The target was the copper chaperone PCu(A)C from Pseudomonadota.

Target sequence: MKRLSLAATLIGFGLLAACSSPVPEGESALEVSDAYIVMPAGGQGIASGGMVVKVRGADEMLVGATTDAADSVEIHTMSMEDGVMRMRQVESLPVTEKEPLVLKRGGNHLMFFGFDKSLAVGDSADVVLTFSNGQGKEQMLVTTAQIIGQAD

Starting minibinder sequence: VEEKLESDEFSKKMRKEFEKFIKELRKKAKSKKQKKALDELEELLESEDGVFDFMDLIWYLARKDKKSGGDDVDFNEHAFFLFKYIMEEQ

The predicted pose of the binder on its target:
């Protein structure tokens, strides 16, 4: 009578499948890329910047941002309403698989107040992003923003 | 998609209005600080993206005046905020 009772439990994540691995139900895989801050042109210490946020799995909301490069960061929307361009501060912006969150100048963006005057074009700053699933679960991501000059 | 086209049309319109209004304010500016601030504003408008720095300034001035958090700014009101910035705060 032979007993082969060896059960090897392999805890292999297999996390190298970058583009096709399923995300467990109710979970999210967030990715932030192309982060930048445009160097303030005026003496008010006001800068704007952007990034691309993608998610796989459950929907998320960007609910905040902080950086040591500024006193505060706000999430802003831009919209055309009845022939009038309007800018608003909002508490959150959605990120879904179908609709990545694109933050850029001239669209929805981040605005930085009290921007560190010692920073220059070619420097970088870490930006801490806070995401919420709307059900009390928050997660934070750190991205490195490039400090760039104004485009021509 | 449609946001880019509307933004481009709005940017061209606002650039012309900002340039026109800066020219009018320059006729009234007396101090070196006012003239320097006008020079800086004109310089912002020389680049394609500089109109957005101009709009960020208007947002800041409007918020400082009476609106914050969740409020919005109508950029057709730019003349009021720019006049106040140049003529009263410089």
């Amino acid at each position: 009578m032979k007993r082969l009772s060896l059960a090897a439990t392999l805890i292999g994540f297999g996390l190298l499948a970058a583009c096709s691995s399923p995300v467990p139900e109710g979970e999210s895989a967030l990715e932030v890329s192309d982060a930048y801050i445009v160097m303030p042109a005026g003496g008010q210490g006001i800068a704007s910047g952007g990034m691309v946020v993608k998610v796989r799995g459950a929907d998320e909301m960007l609910v905040g941002a902080t950086t040591d490069a500024a006193d505060s960061v706000e999430i802003h929307t831009m919209s055309m309403e009845d022939g009038v361009m309007r800018m608003r501060q909002v508490e959150s912006l959605p990120v879904t698989e179908k609709e990545p969150l694109v933050l850029k100048r001239g669209g929805n963006h981040l605005m930085f107040f009290g921007f560190d005057k010692s920073l220059a074009v070619g420097d970088s700053a870490d930006v801490v992003l806070t995401f919420s699933n709307g059900q009390g679960k928050e997660q934070m991501l750190v991205t490195t923003a490039q400090i760039i000059g104004q485009a021509d | 998609v449609e946001e880019k086209l509307e933004s481009d049309e709005f940017s061209k319109k606002m650039r012309k209005e900002f340039e026109k209004f800066i020219k009018e304010l320059r006729k009234k500016a007396k101090s070196k600080k006012q003239k320097k601030a006008l020079d800086e504003l004109e310089e912002l408008l020389e680049s394609e993206d500089g109109v957005f720095d101009f709009m960020d300034l208007i947002w800041y001035l409007a918020r400082k005046d009476k609106k914050s958090g969740g409020d919005d700014v109508d950029f057709n009101e730019h003349a009021f905020f720019l006049f106040k910035y140049i003529m009263e705060e410089q």

All structures and binding outcomes described here were predicted by computation, and none was measured in an experiment.

## Round 1: D56L/W59Y

With D56L/W59Y, both in helix 3, the binder was predicted to bind more tightly than the starting design. L56 gave up aspartate's hydrogen bond to target S48 and lay against target M87 as well as M111. Y59 covered less of the target than tryptophan had, but formed hydrogen bonds to its E74 and H76. Leucine plausibly suited the methionines and the tyrosine hydroxyl their polar neighbors, although neither change was tested alone. This design became the parent sequence.

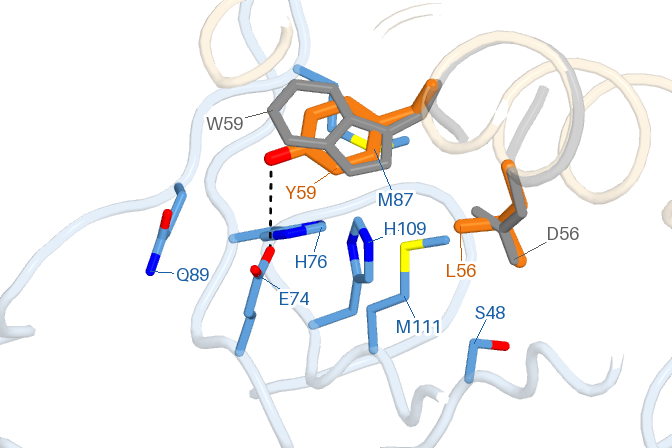
D56L/W59Y, with old side chains in gray, new ones in orange, and target residues including S48, E74, H76, M87 and M111 in blue. Throughout, dashed lines are the polar contacts of just the one model drawn; the discussion ignores those that don't recur across predictions.

## Round 2: L44W

L44W, in helix 2, gave a design predicted to bind much more weakly than the parent sequence. Leucine had rested against target A41, whereas tryptophan found no stable partner. The large ring may have fitted poorly, and new contacts between binder helix 1 and the target's methionines apparently did not compensate. L44 was retained.

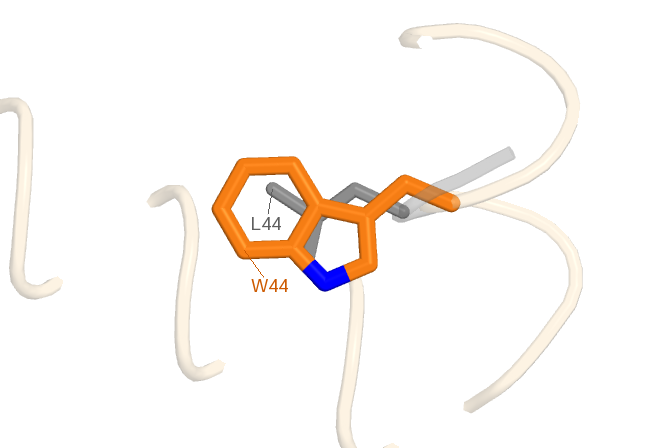
L44W, with the old binder superimposed on the new pose.

## Round 3: D72F

The D72F variant was predicted to bind about as tightly as the parent sequence and was not adopted. In the binder's strand, D72 had formed salt bridges with target R86 and R88, while phenylalanine only grazed target M87. Binder D71 picked up a salt bridge to R88, which may have offset the loss.

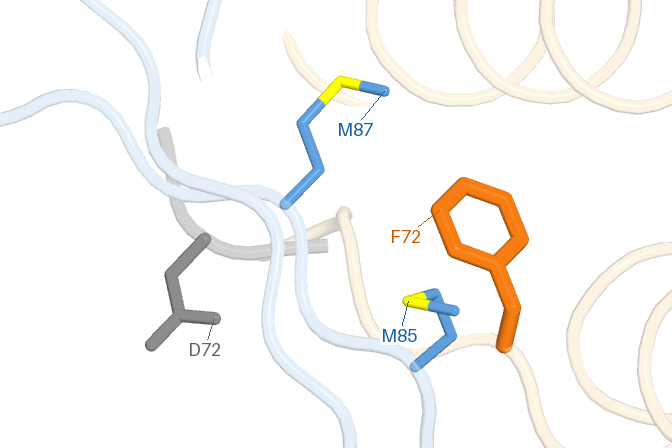
D72F near target M85 and M87, with the old binder overlaid on the new pose.

## Round 4: E48K/Y59W

Combining E48K and Y59W produced a binder expected to bind more weakly. Loop residue 48 went from brushing target Q150 to contacting target D152. Tryptophan at 59 hydrogen-bonded to the backbone of target M87, but lacked tyrosine's bonds to target E74 and H76, and binder V73 lost its backbone pairing with M87. Those losses could explain the result, though the lysine may also have contributed. Neither change was kept.

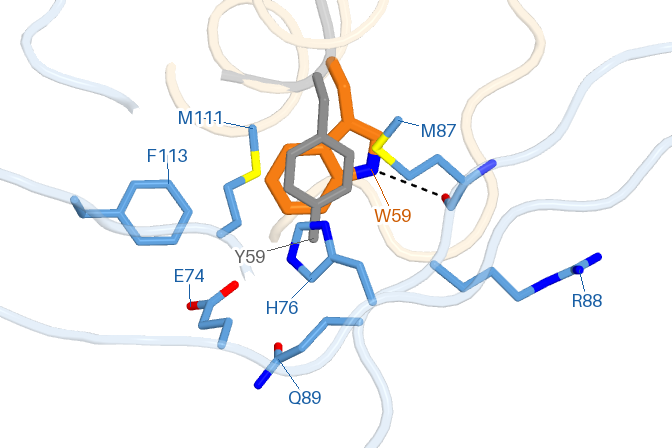
Y59W among target residues including E74, H76, M87, M111 and F113.

## Round 5: E48K/Y59M

E48K/Y59M was also predicted to bind more weakly, leaving the parent sequence unchanged. K48 scarcely reached target D152. M59 stayed against target H76 and M87, without tyrosine's hydrogen bonds or its contact with target M111. This again suggested a role for the hydroxyl, but rounds 4 and 5 shared E48K, so neither isolated position 59.

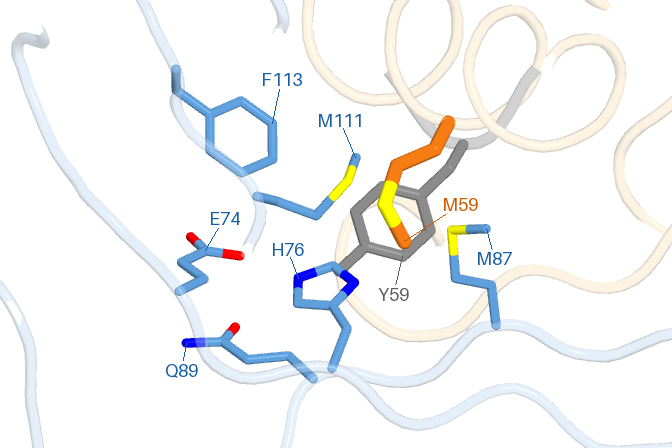
Y59M with target E74, H76, M87, Q89, M111 and F113.

## Round 6: F52W

After the single change F52W in helix 3, the design was predicted to bind far more weakly. Phenylalanine had nestled among target S48, M78, R105, G106 and H109. Tryptophan reached target M85 but left S48 and H109, and the salt bridge between binder D74 and target R86 disappeared. The site probably could not seat the larger ring in the same way, and F52 stayed.

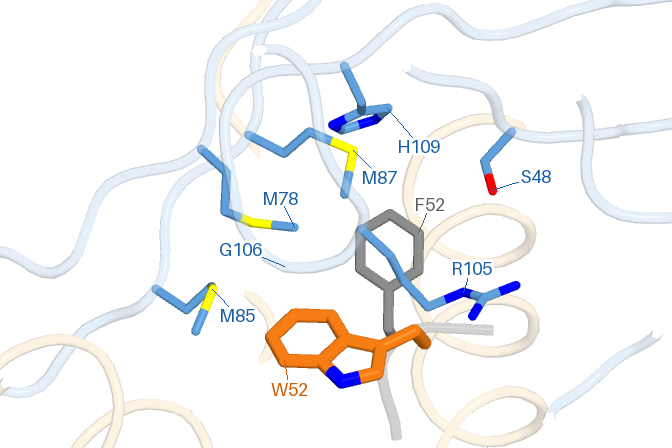
F52W amid target residues including S48, M78, M85, R105 and H109.

## Round 7: F75S

F75S, in helix 4, yielded a binder predicted to bind more tightly. Serine gave up phenylalanine's contacts with target R86 and M87, but preserved the backbone pairing with target M85 and added a side-chain hydrogen bond to that residue's backbone. Binder F10 also gained contacts with target G83 and V84, as did binder V51 with M85. A small polar residue seemed to secure the edge of the target's strand while letting other side chains approach. F75S entered the parent sequence.

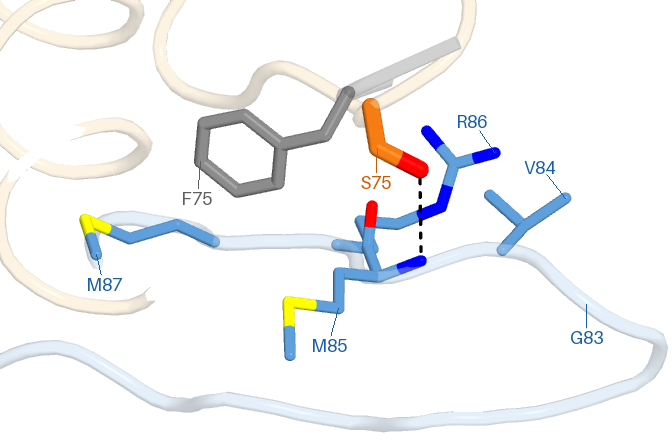
F75S beside the target segment from G83 to M87.

## Round 8: M14F/D74E

The pair M14F/D74E was predicted to bind much more weakly and was discarded. In helix 1, F14 made fuller contact with target M85 than methionine had. In the strand, E74 preserved aspartate's contact with target V84 and salt bridge to target R86. These local contacts did not explain the drop, although losses elsewhere, including the hydrogen bond from binder Y85 to target Q44, may have mattered.

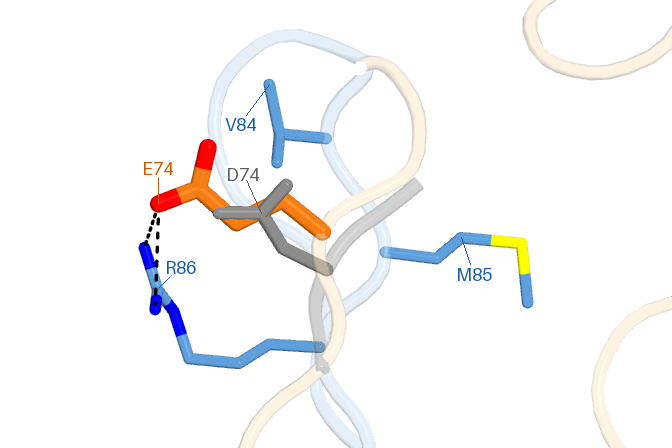
D74E alongside target V84, M85 and R86.

## Round 9: D49E/Y60N

With D49E/Y60N, the binder was expected to bind far more weakly. In the loop, E49 still touched target R105 but lost aspartate's salt bridge, despite carrying the same charge. In helix 3, N60 gained a hydrogen bond to the backbone of target I46 but lost tyrosine's contact with target F113. The binder also shifted, and its F10 left target G83, V84 and M85. Either change could have been responsible, and both were dropped.

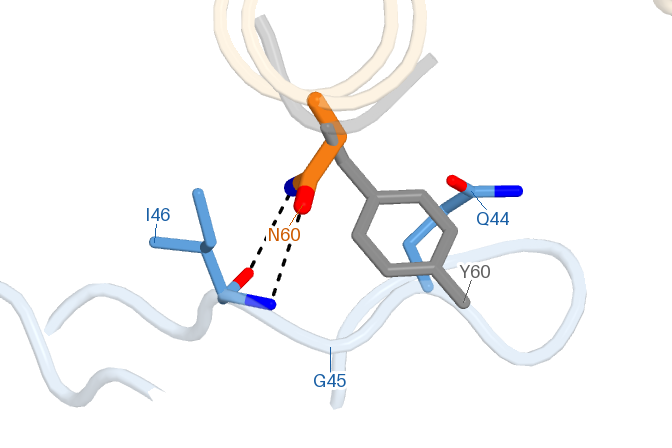
Y60N near target Q44, G45 and I46, with the old binder aligned to the new pose.

## Round 10: D49N/F52L

D49N/F52L gave a variant predicted to bind much more weakly, so the parent sequence stood. The binder could not be placed reliably, leaving its new contacts unknown. Asparagine removed the charge that had paired with target R105, and leucine removed the ring that had lain among target S48, M78, M87 and H109. Either loss might have unsettled the interface.

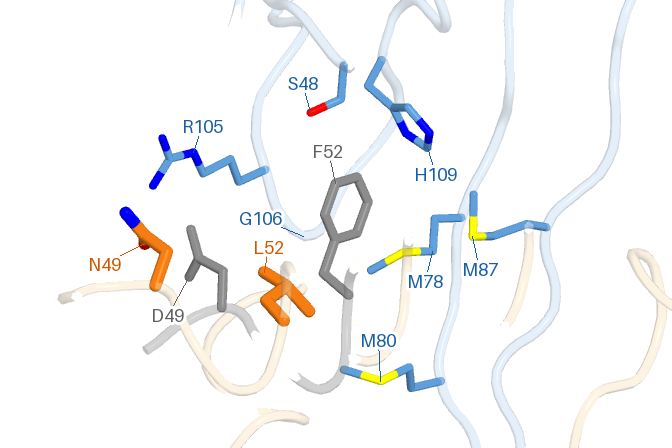
D49N/F52L with target residues including S48, M78, R105 and H109.

## Round 11: F52W/L57G

The design carrying F52W/L57G was predicted to bind far more weakly and was set aside. Its position on the target was too uncertain to interpret. F52W had already been unfavorable alone. Binder L57 had only skimmed target Q44 and I46, but a flexible glycine there may have added to the damage by destabilizing helix 3.

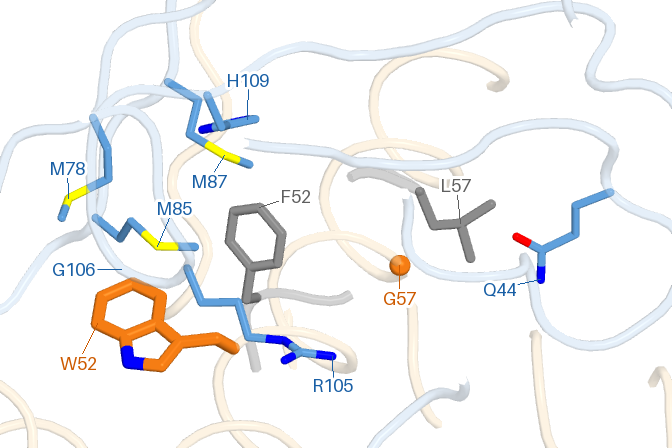
F52W/L57G with target residues including Q44, M78, M87, R105 and H109.

## Round 12: V51A/Y59E

V51A/Y59E, both in helix 3, left the binder predicted to bind much more weakly, with no dependable model of the complex. Alanine shortened a side chain that had met target M85. Glutamate replaced a ring lying against target H76, M87, M111 and F113, and its charge may have been repelled by target E74. Neither was carried forward.

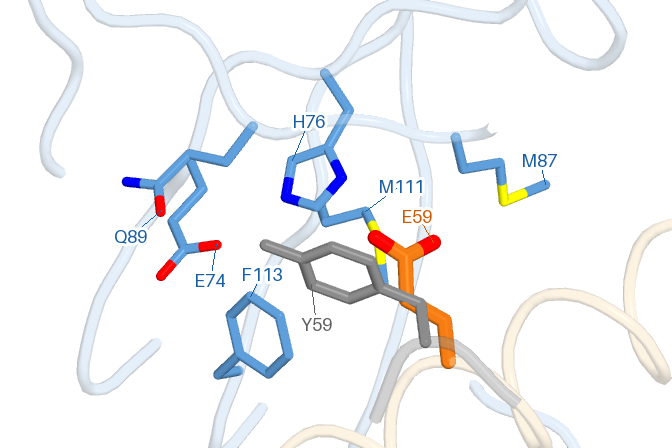
Y59E with target E74, H76, M87, Q89, M111 and F113.

## Round 13: D71K/D72E

The neighboring changes D71K/D72E gave a design predicted to bind more tightly. Loop residue 71 kept its backbone hydrogen bond to target Q89. In the parent sequence D72 had paired only with target R88, whereas E72 formed salt bridges with both R86 and R88. Glutamate's extra reach may have helped, but the lysine's part could not be separated, and round 3 had suggested that an acid at 72 was dispensable while D71 was present. Both changes joined the parent sequence.

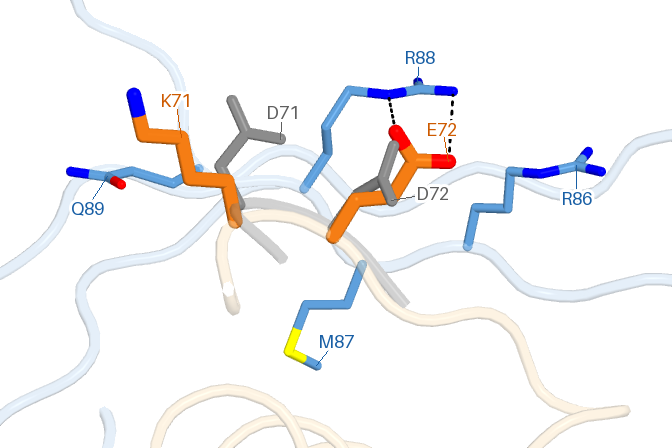
D71K/D72E beside target R86, M87, R88 and Q89.

## Round 14: S47V/Y60L

S47V/Y60L was expected to bind much more weakly than the new parent sequence and was rejected. Loop residue 47 remained at the margin near target Q150, and L60 touched target Q44, I46 and F113, as tyrosine had. Such similar contacts explained little. Binder Y59 did lose its hydrogen bond to target H76, perhaps reflecting an altered seating of helix 3.

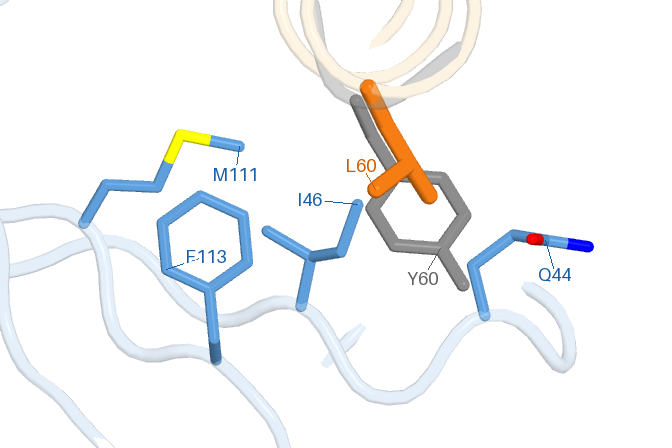
Y60L with target Q44, I46, M111 and F113.

## Round 15: S7L/S75V

After S7L/S75V, the binder was predicted to bind far more weakly. Residue 7, in helix 1, exchanged a glancing contact with target M80 for contact with target G106. V75 kept the backbone pairing with target M85 and touched target M87, but had no hydroxyl to make serine's extra hydrogen bond. Binder F10 also lost target G83 and V84. This mirrored round 7 and supported a preference for serine, though S7L may have shared the blame. The parent sequence was retained.

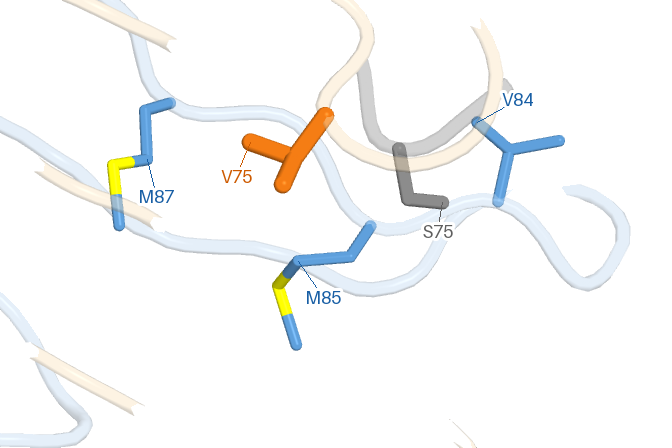
S75V next to target V84, M85 and M87.

## Round 16: F10Q/Y60L

The F10Q/Y60L variant was predicted to bind more weakly and was not kept. In helix 1, F10 had spanned target M80, G83, V84 and M85, but glutamine reached only M80. L60 lost target Q44, while binder Y59 lost target M111 and F113. Reduced nonpolar coverage was a likely cause, to which both changes could have contributed.

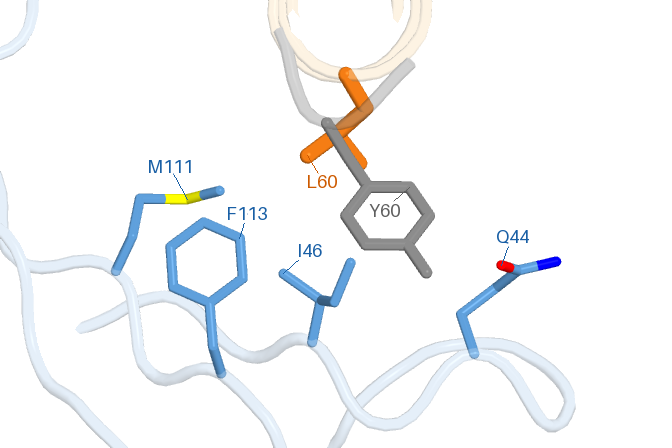
Y60L shown against target Q44, I46, M111 and F113.

## Round 17: D53P

D53P produced a binder expected to bind more weakly. Aspartate's salt bridge to target R105 gave way to a faint contact between proline and target Q150. Losing the charge pair was the simplest explanation, and proline, which lacks a backbone amide hydrogen, may also have strained helix 3. D53 remained.

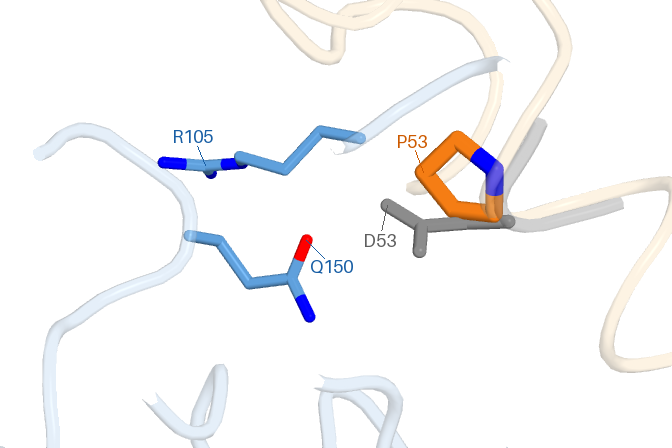
D53P near target R105 and Q150.

## Round 18: M55F/D74V

With M55F/D74V, the design was predicted to bind much more weakly, and no trustworthy bound arrangement emerged. In helix 3, flexible M55 had fitted against target M78 and M85, where a rigid ring may have been too bulky. Valine at 74 removed the charge that had paired with target R86. Both changes were discarded.

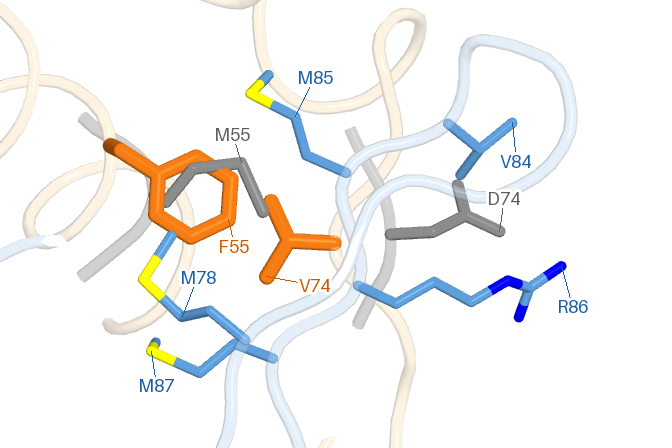
M55F/D74V with target M78, V84, M85, R86 and M87.

## The final design and what the target favored

The best design came from round 13 and carried D56L/W59Y/D71K/D72E/F75S. It was predicted to bind much more tightly than the starting design, with a confidently modelled interface.

Final sequence: VEEKLESDEFSKKMRKEFEKFIKELRKKAKSKKQKKALDELEELLESEDGVFDFMLLIYYLARKDKKSGGKEVDSNEHAFFLFKYIMEEQ

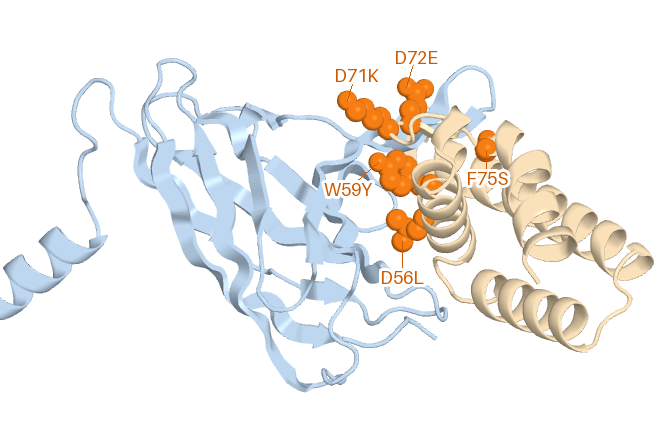
The whole final complex, with the target in pale blue, the binder in pale orange, and side chains that differ from the start as orange spheres.

The predictions favored a binder whose helix 3 covered the target's methionine-rich face with closely fitting nonpolar side chains. These were phenylalanine at 52 among target S48, M78 and H109, valine at 51 and methionine at 55 against target M85, and leucine at 56 against target M87 and M111. Tyrosine at 59 combined ring contacts with hydrogen bonds to target E74 and H76, and tyrosine at 60 covered target I46 and F113. Outside that helix, binder F10 and L44 extended the nonpolar surface.

The favored designs also paired their backbone with target M85, M87 and Q89 through binder positions 75, 73 and 71, with a small hydrogen-bonding serine preferred at 75. Complementary charges lay around this core: binder E72 and D74 faced the target's R86 and R88 patch, binder D49 and D53 faced target R105, and binder R63 faced target E74.

The clearest things to avoid, each predicted to weaken binding on its own, were tryptophan at 44 or 52, proline at 53, and phenylalanine in place of serine at 75. Replacing binder F10, D49, Y59, Y60 or D74 was also disfavored, but only paired changes tested those positions, so their individual importance remained less certain.